Interviewer: The target is the enamine deaminase RidA from unclassified Deltaproteobacteria: MRKSIGKVYHAGGRMPWGEGAVARGTFVFLSGTTGRDPETDLCPPSMGEQTLMCWDRIKESLEKVGTSCKNIVQRVTYVTDMDEWFSHGLLFQNRWMAKNCPELLDDEPGSALIGVTRLALREMKVEIMVVAVIPE

The starting minibinder is: SEIREVFEEFLRNPRLLRANFYGMKEIARRYLGEEDLEELIRVSREGSPEELEEELKRLVRKYIEKVER

This is the structural model for those sequences.
């Protein structure tokens, strides 16, 4: 079972995160996922491309254990440049979600967005860490 | 540009356009100016869904023009 606590509104505008989720089942705690391509060990140059890489890798990891992105209950996004996130990364994330997991656009997980000075490698611009459930 | 392509898709898909409301609010705050930000907030609070959609489209087009000159 995965159930949203509710949608979040500020001054009548829908926010891109949910209040949180209640879940029962087997929980999946993924490591933070970066835009580093596991085949080449390189990051694409833009934050949007790195964000797509993050989500492709998260999707694959969840599928390996019999769940999917719609069962994500918590998401933390770490970015090295908040301006680049809102003008680039977020747009690519929303497009990815519409194609691959529209349920997350409609019923967002509990979320945090955090700016950091650096990630593990200088070229890394975004890292996404998720918790999902294999629902009962 | 790749940003233009993403936003052109948003203009053709109202669901994506509305899903990017928060992103457009932050773009307006950072790159378009206080008047555009205040109008978006006003329309989101007081306007119809159709008025909000049109305001979002206006801002998307304005931002594309600003970054691609």
């Amino acid at each position: 079972m995965r159930k949203s606590i509710g949608k979040v509104y500020h001054a009548g505008g829908r926010m891109p995160w949910g209040e949180g989720a209640v879940a029962r089942g087997t929980f999946v705690f993924l490591s933070g996922t970066t835009g580093r391509d596991p085949e080449t060990d390189l990051c694409p140059p833009s934050m949007g491309e790195q964000t797509l890489m993050c989500w492709d890798r998260i999707k694959e990891s969840l599928e390996k254990v019999g769940t999917s992105c719609k069962n994500i209950v918590q998401r933390v996004t770490y970015v090295t440049d908040m301006d680049e996130w809102f003008s680039h990364g977020l747009l690519f994330q929303n497009r990815w979600m519409a194609k691959n997991c529209p349920e997350l656009l409609d019923d967002e997980p509990g979320s945090a967005l955090i700016g950091v000075t650096r990630l593990a490698l200088r070229e890394m611009k975004v890292e996404i860490m998720v918790v999902a459930v294999i629902p009962e | 540009s790749e940003i233009r392509e993403v936003f052109e898709e948003f203009l053709r898909n109202p669901r994506l356009l509305r899903a990017n409301f928060y992103g457009m609010k932050e773009i307006a705050r950072r790159y378009l100016g206080e008047e555009d930000l205040e109008e978006l907030i006003r329309v989101s609070r007081e306007g119809s869904p159709e008025e909000l959609e049109e305001e979002l489209k206006r801002l998307v087009r304005k931002y594309i023009e600003k970054v691609e000159r």

Every structure and effect here comes from a computed assessment of the interface, not a measurement.

What happens with histidine in place of the binder's Glu9, threonine in place of Leu16 and histidine in place of Arg45?

Designer: The predicted effect is negative, so the start remains the parent sequence. Glu9 originally rests against the target's Arg95, and Leu16 against its Asn94 and Ala98. The variant cannot be placed reliably, leaving its contacts unknown.

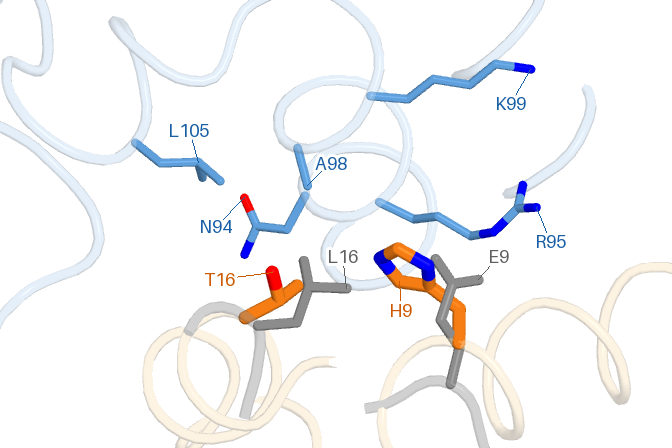
Threonine in place of Leu16 and histidine in place of Glu9, with old side chains gray, new ones orange, and target residues including Asn94, Arg95 and Ala98 blue. The close-ups each come from a single predicted structure, whose polar contacts are dashed; the text follows the consensus of the predictions, so the two can differ.

Interviewer: And arginine in place of Glu9, methionine in place of Tyr22, histidine in place of Tyr31 and glycine in place of Ser44?

Designer: A predicted loss, with no dependable structure. Tyr22's packing against target Met15, Pro16 and Phe86 may suffer, and Arg9 could repel the target's Arg95.

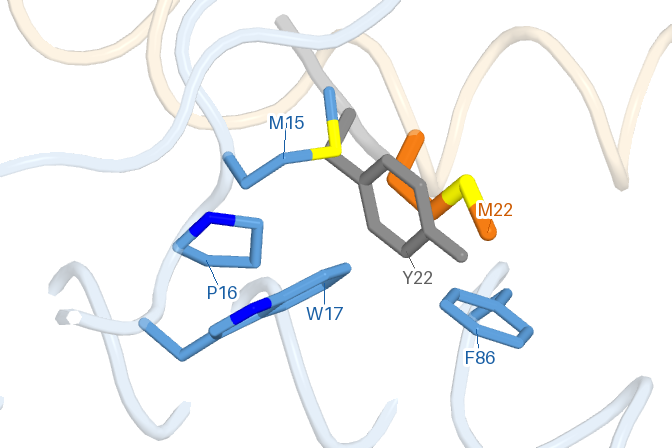
Methionine in place of Tyr22, near target Met15, Pro16, Trp17 and Phe86.

Interviewer: What about tyrosine in place of Phe7 alone?

Designer: That is computed to be favorable and is kept. Either ring lies against target Leu91, so the local contact doesn't explain it. Elsewhere, binder Ser44 gains a hydrogen bond to the target's Ala11 backbone.

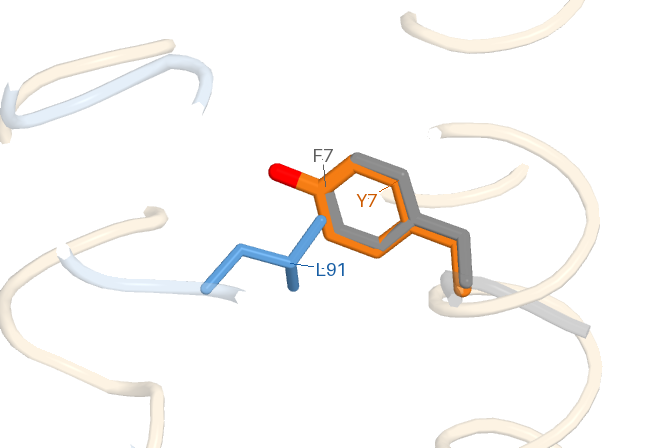
Tyrosine in place of Phe7, beside target Leu91.

Interviewer: Valine in place of Ile3, tyrosine in place of Phe10, glutamine in place of Tyr22 and glycine in place of Ser44?

Designer: Together they give a predicted gain and become the parent sequence. Val3 still meets target His88, while Tyr10's hydroxyl adds a hydrogen bond to the target's Leu91 backbone. Gln22 retains target Met15, Pro16 and Phe86 but loses Trp17. Ser44's bond to target Ala11 disappears, and the binder's Arg45 backbone bonds there instead.

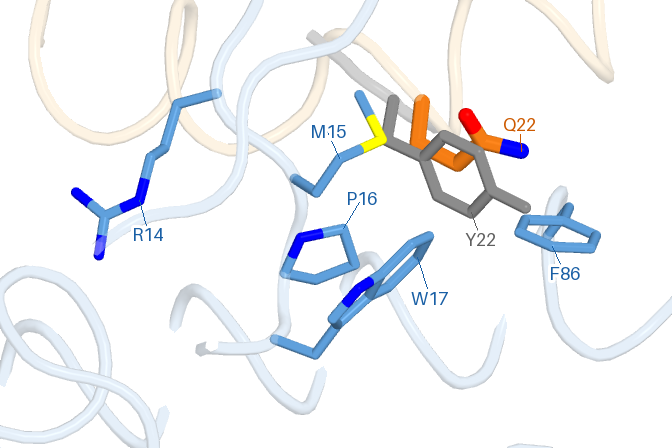
Glutamine in place of Tyr22, near target Met15, Pro16, Trp17 and Phe86.

Interviewer: How does alanine in place of Leu16 fare?

Designer: The predicted effect is strongly negative, with no trustworthy placement. Leucine reaches the target's Asn94 and Ala98, and a methyl group is probably too short to cover that stretch of helix.

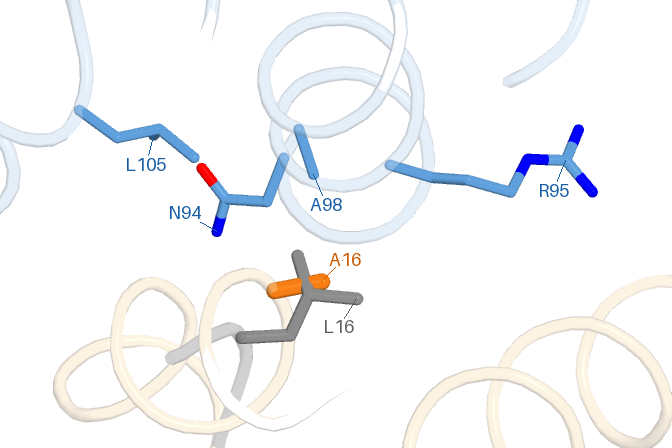
Alanine in place of Leu16, near target Asn94 and Ala98.

Interviewer: And alanine in place of Val6, phenylalanine in place of Leu16 and phenylalanine in place of Tyr63?

Designer: A large predicted loss, and the complex is uncertain. Val6 nestles among target Leu91, Phe92 and Arg95, where alanine may leave a gap. A rigid ring might also fit Leu16's site poorly.

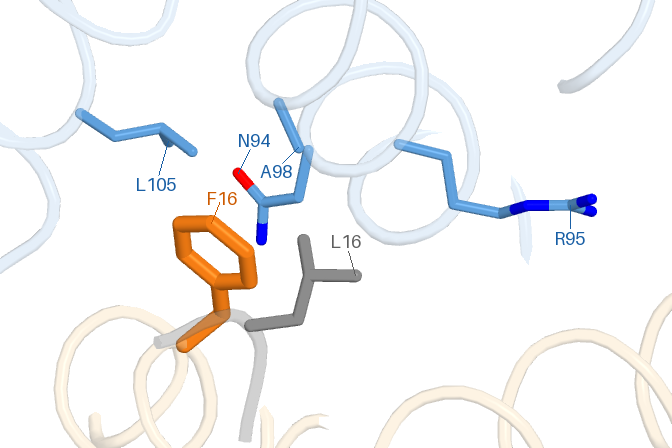
Phenylalanine in place of Leu16, near target Asn94, Arg95 and Ala98.

Interviewer: What of aspartate in place of Val3, tryptophan in place of Tyr7, phenylalanine in place of Tyr10 and leucine in place of Phe21?

Designer: This design is computed to be unfavorable. Asp3 hydrogen-bonds to target His88 and Trp7 still touches target Leu91, but Phe10 lacks the hydroxyl that bonded to that residue's backbone. Leu21 only grazes the target loop where phenylalanine covered Gly13 and Met15. These losses may outweigh the new bond.

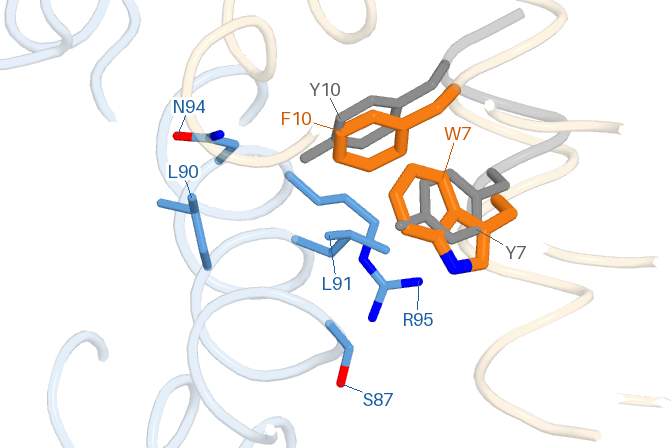
Phenylalanine in place of Tyr10 and tryptophan in place of Tyr7, near target Leu91 and Asn94.

Interviewer: Methionine in place of Glu2, leucine in place of Val3 and leucine in place of Tyr7?

Designer: The predicted effect is positive, and all three carry forward. Glu2 sat near the target's similarly charged Glu49, whereas Met2 packs against it and keeps target Phe92. Leu3 spans target His88 and now Phe92, and Leu7 stays on target Leu91. Less repulsion and fuller hydrophobic cover plausibly help, as may a new salt bridge from binder Glu9 to target Arg95.

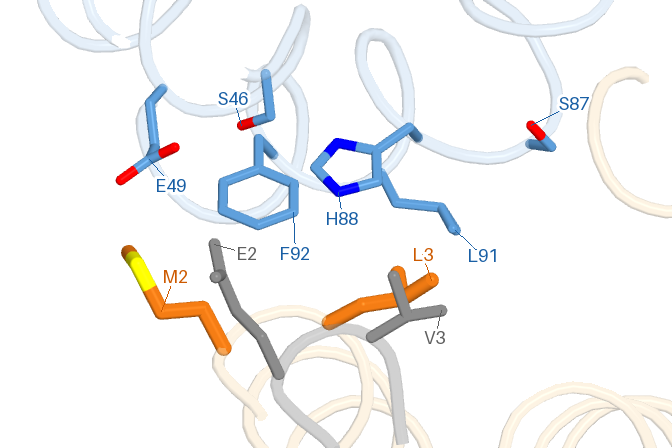
Methionine in place of Glu2 and leucine in place of Val3, near target Glu49, His88 and Phe92.

Interviewer: How about methionine in place of Leu3, phenylalanine in place of Leu7, tryptophan in place of Tyr10 and isoleucine in place of Gly44?

Designer: It is computed to be very unfavorable, without a credible arrangement. Added bulk may crowd the target's Leu91, or its Gly12 beside binder position 44.

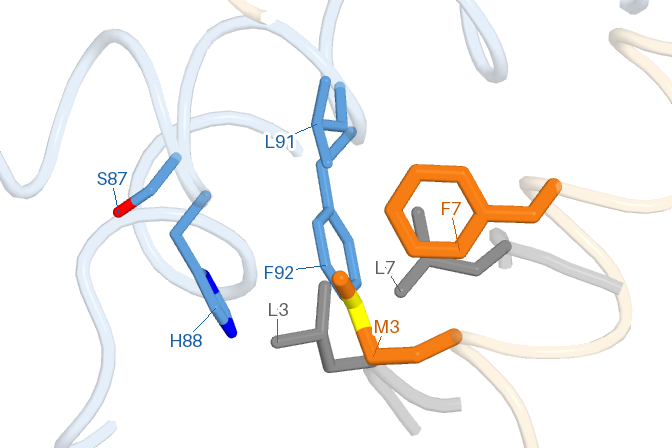
Methionine in place of Leu3 and phenylalanine in place of Leu7, near target His88, Leu91 and Phe92.

Interviewer: And lysine in place of Leu3, with arginine in place of both Glu9 and Tyr63?

Designer: The predicted loss is large, and the new contacts are unresolved. Lysine would bring charge to the target's hydrophobic Phe92, and Arg9 cannot keep the salt bridge to its Arg95. Tyr63's hydrogen bond to the target's Ser87 backbone is also at stake.

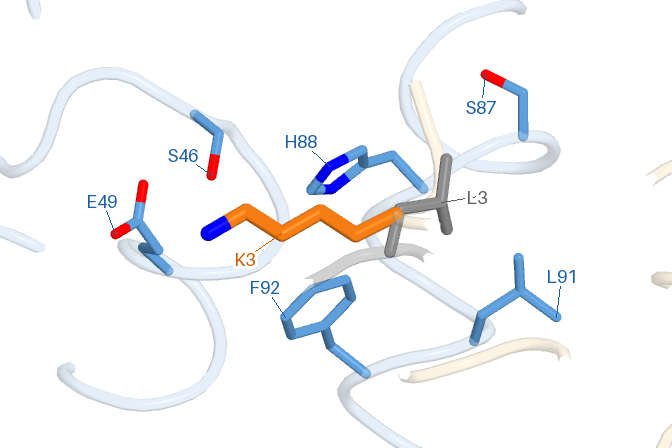
Lysine in place of Leu3, overlaid on the parent sequence's pose near target His88 and Phe92.

Interviewer: What does glutamine in place of Arg15 do by itself?

Designer: The predicted effect is neutral, so it isn't adopted. A salt bridge to target Asp106 gives way to hydrogen bonds with that residue and the target's Pro102 backbone, while contact with its Leu105 persists. It looks like an even exchange.

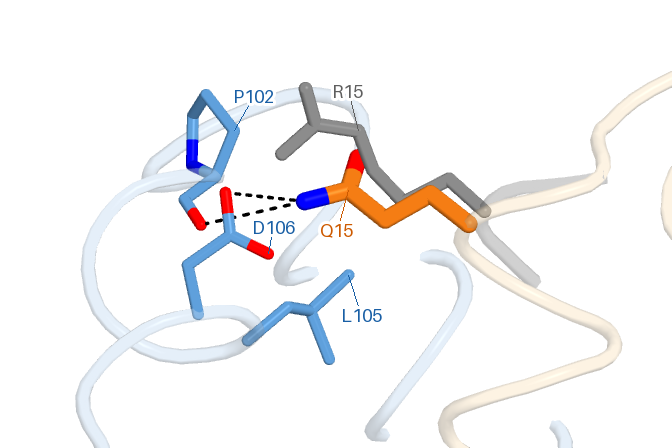
Glutamine in place of Arg15, near target Pro102, Leu105 and Asp106.

Interviewer: Aspartate in place of both Val6 and Glu9, and leucine in place of both Glu26 and Tyr63?

Designer: A steep predicted loss, with no reliable placement. Burying Asp6's charge against target Leu91 and Phe92 is likely costly, and Asp9 may fall short of target Arg95, though the leucines could contribute too.

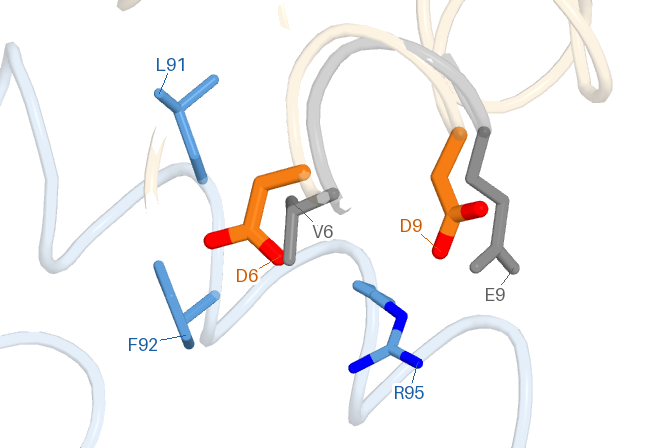
Aspartate in place of Val6 and Glu9, overlaid on the parent sequence's pose near target Leu91, Phe92 and Arg95.

Interviewer: What about glutamine in place of Leu7, histidine in place of Glu9 and glutamine in place of Arg30?

Designer: The predicted effect is sharply negative, and the geometry is uncertain. The design removes the charges behind Glu9's salt bridge to target Arg95 and Arg30's to target Asp83, and puts a polar group by the target's Leu91. Any of these could matter.

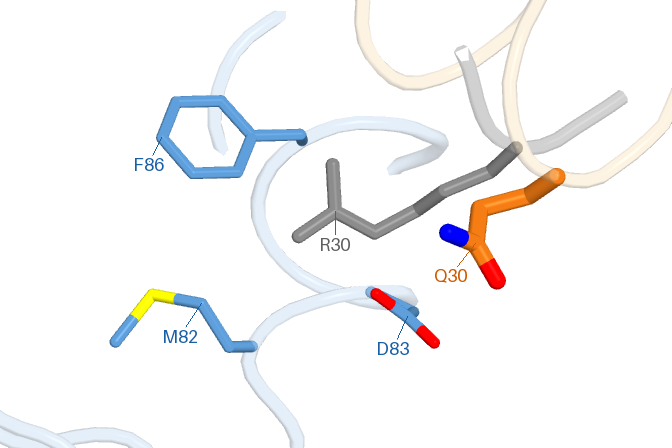
Glutamine in place of Arg30, near target Asp83 and Phe86.

Interviewer: And asparagine in place of Tyr10, leucine in place of Phe21 and tryptophan in place of Arg45?

Designer: There is essentially no predicted change, and the parent sequence stands. Asn10 lets go of target Leu91, while Leu21 keeps target Gly13. Perhaps in compensation, Trp45 covers target Ala11 and Gly12, and binder Ala19 and Asn20 gain hydrogen bonds to target Asn94.

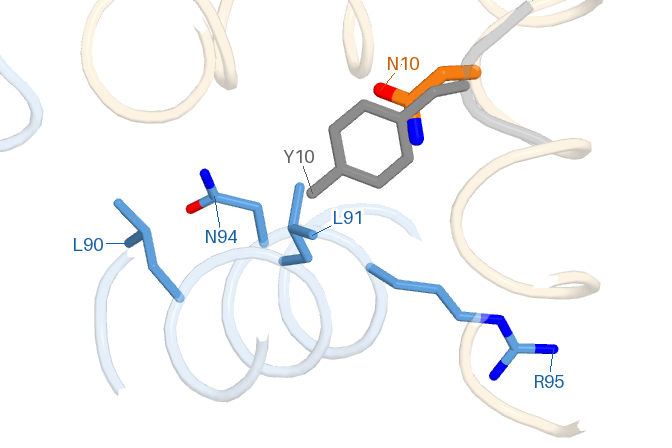
Asparagine in place of Tyr10, near target Leu91 and Asn94.

Interviewer: Asparagine in place of Arg15, aspartate in place of Leu16, lysine in place of Glu26 and isoleucine in place of Arg30?

Designer: The combination is computed to be unfavorable. Asp16 pairs with target Arg95 but gives up leucine's packing, and the arginines' salt bridges to target Asp106 and Asp83 vanish. Lys26 still lies on target Phe86. The new charge pair apparently cannot make up the difference.

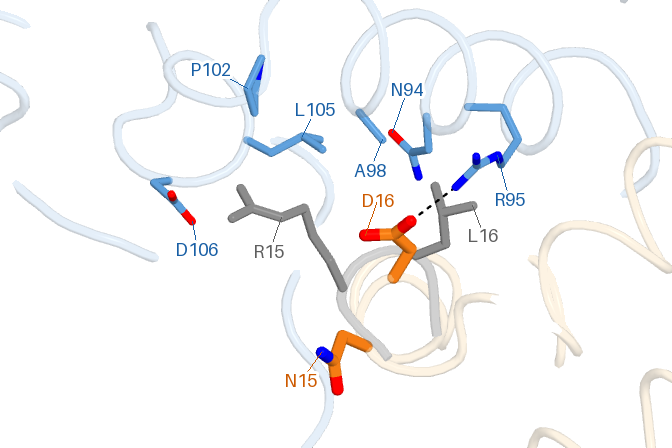
Aspartate in place of Leu16 and asparagine in place of Arg15, near target Arg95, Ala98 and Asp106.

Interviewer: How about glutamine in place of Arg15, lysine in place of Arg45 and tyrosine in place of Lys66?

Designer: A predicted gain, giving a new parent sequence. Gln15 again bonds to target Pro102 and Asp106. Where Arg45 only brushed target Gly12, Lys45 settles against target Ala11 with a hydrogen bond between backbones. Position 66 makes no lasting contact either way. Since Gln15 alone was neutral, the other mutations or the combination probably account for the gain.

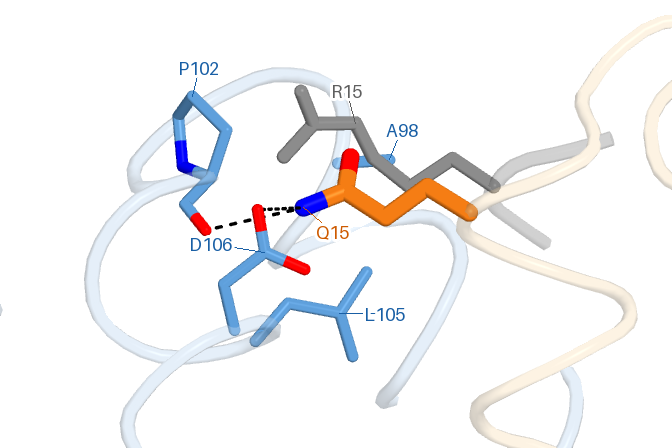
Glutamine in place of Arg15, beside target Ala98, Pro102, Leu105 and Asp106.

Interviewer: Isoleucine in place of Tyr10, aspartate in place of Asn13, alanine in place of Gly23 and valine in place of Glu26?

Designer: The predicted effect is positive, and all four are kept. Ile10 holds target Leu91 without tyrosine's hydrogen bond, Val26 offers target Phe86 a nonpolar partner, and Asp13 and Ala23 only skim the target. Binder Ala19 and Asn20 gain hydrogen bonds to target Asn94, while Gln15 loses its bonds. Alanine may also steady the second helix, but no mutation is isolated.

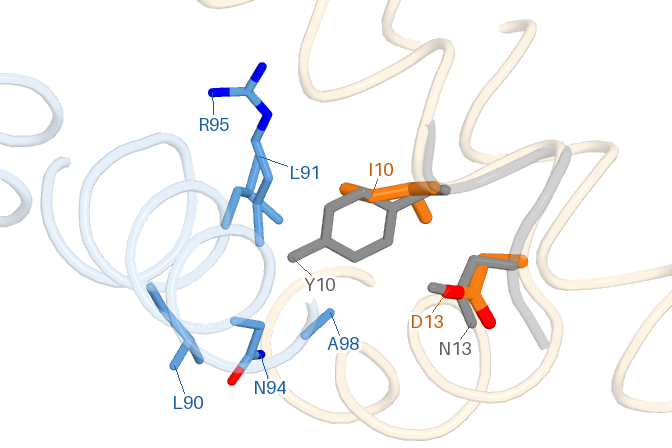
Isoleucine in place of Tyr10 and aspartate in place of Asn13, near target Leu91, Asn94 and Ala98.

Interviewer: What of serine in place of Leu3, isoleucine in place of Val6 and threonine in place of Phe21?

Designer: That brings a large predicted loss. Ser3 loses target Phe92 and hardly reaches His88, Ile6 keeps target Leu91 and Phe92 but not Arg95, and Thr21 leaves the target's Gly13 and Met15. Reduced hydrophobic cover is a likely cause.

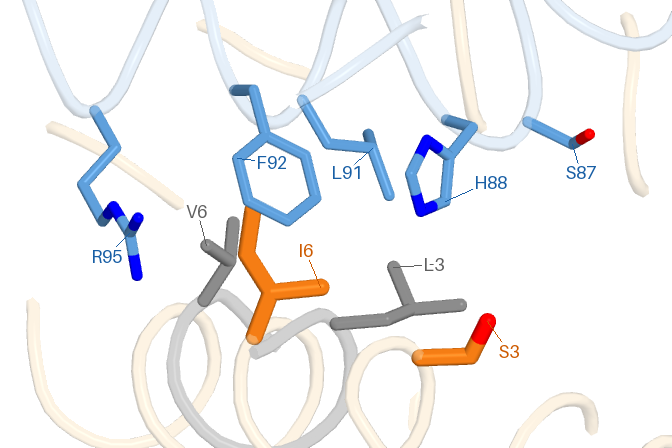
Isoleucine in place of Val6 and serine in place of Leu3, near target His88, Leu91, Phe92 and Arg95.

Interviewer: And phenylalanine in place of Leu16, glutamine in place of Arg18, alanine in place of Val26 and glutamine in place of Lys45?

Designer: This is computed to be highly unfavorable. Phe16 adds contact with target Arg95, Ala26 still meets target Phe86, and position 18 had little contact to lose. However, Gln45 lacks the backbone bond to target Ala11, and packing against the target's Leu105 and Met15 is reduced. The binder may sit differently, though the contacts don't fully explain so large a drop.

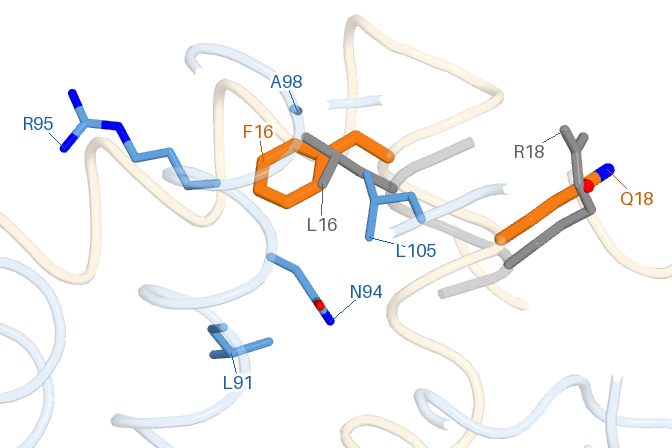
Phenylalanine in place of Leu16 and glutamine in place of Arg18, near target Asn94, Arg95, Ala98 and Leu105.

Interviewer: Which design comes out best overall?

Designer: The one that introduces Ile10, Asp13, Ala23 and Val26, inheriting Met2, Leu3, Leu7, Gln15, Gln22, Gly44, Lys45 and Tyr66. It shows a large predicted gain over the start, with a confidently modelled interface: SMLREVLEEILRDPQLLRANFQAMKVIARRYLGEEDLEELIRVGKEGSPEELEEELKRLVRKYIEYVER

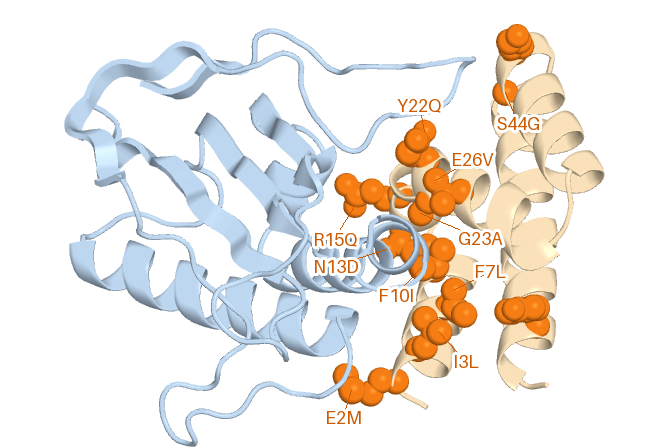
The final complex, with the target pale blue, the binder pale orange and side chains that differ from the start as orange spheres.

Interviewer: What does this target want from a binder?

Designer: The predictions favor medium-sized hydrophobic side chains at positions 2, 3, 6 and 10 of the binder's first helix, covering target His88, Leu91 and Phe92. On the second helix they favor Leu16 against target Asn94 and Ala98, the clearest preference, since alanine alone there gives a large predicted loss.

Around that core, the best design pairs Glu9 with target Arg95 and Lys99, and Arg30 with target Asp83. Binder Ala19 and Asn20 hydrogen-bond to target Asn94, and Val26 covers target Phe86. Binder Phe21, Gln22 and Lys45 engage the target loop from Ala11 to Pro16, while position 15 accepts arginine or glutamine.

The predictions argue against shrinking Leu16. More tentatively, because those mutations come in groups, they disfavor aromatic or polar residues there, small or charged residues at positions 3 and 6, an acid beside target Glu49, and giving up the salt bridges from binder positions 9 and 30.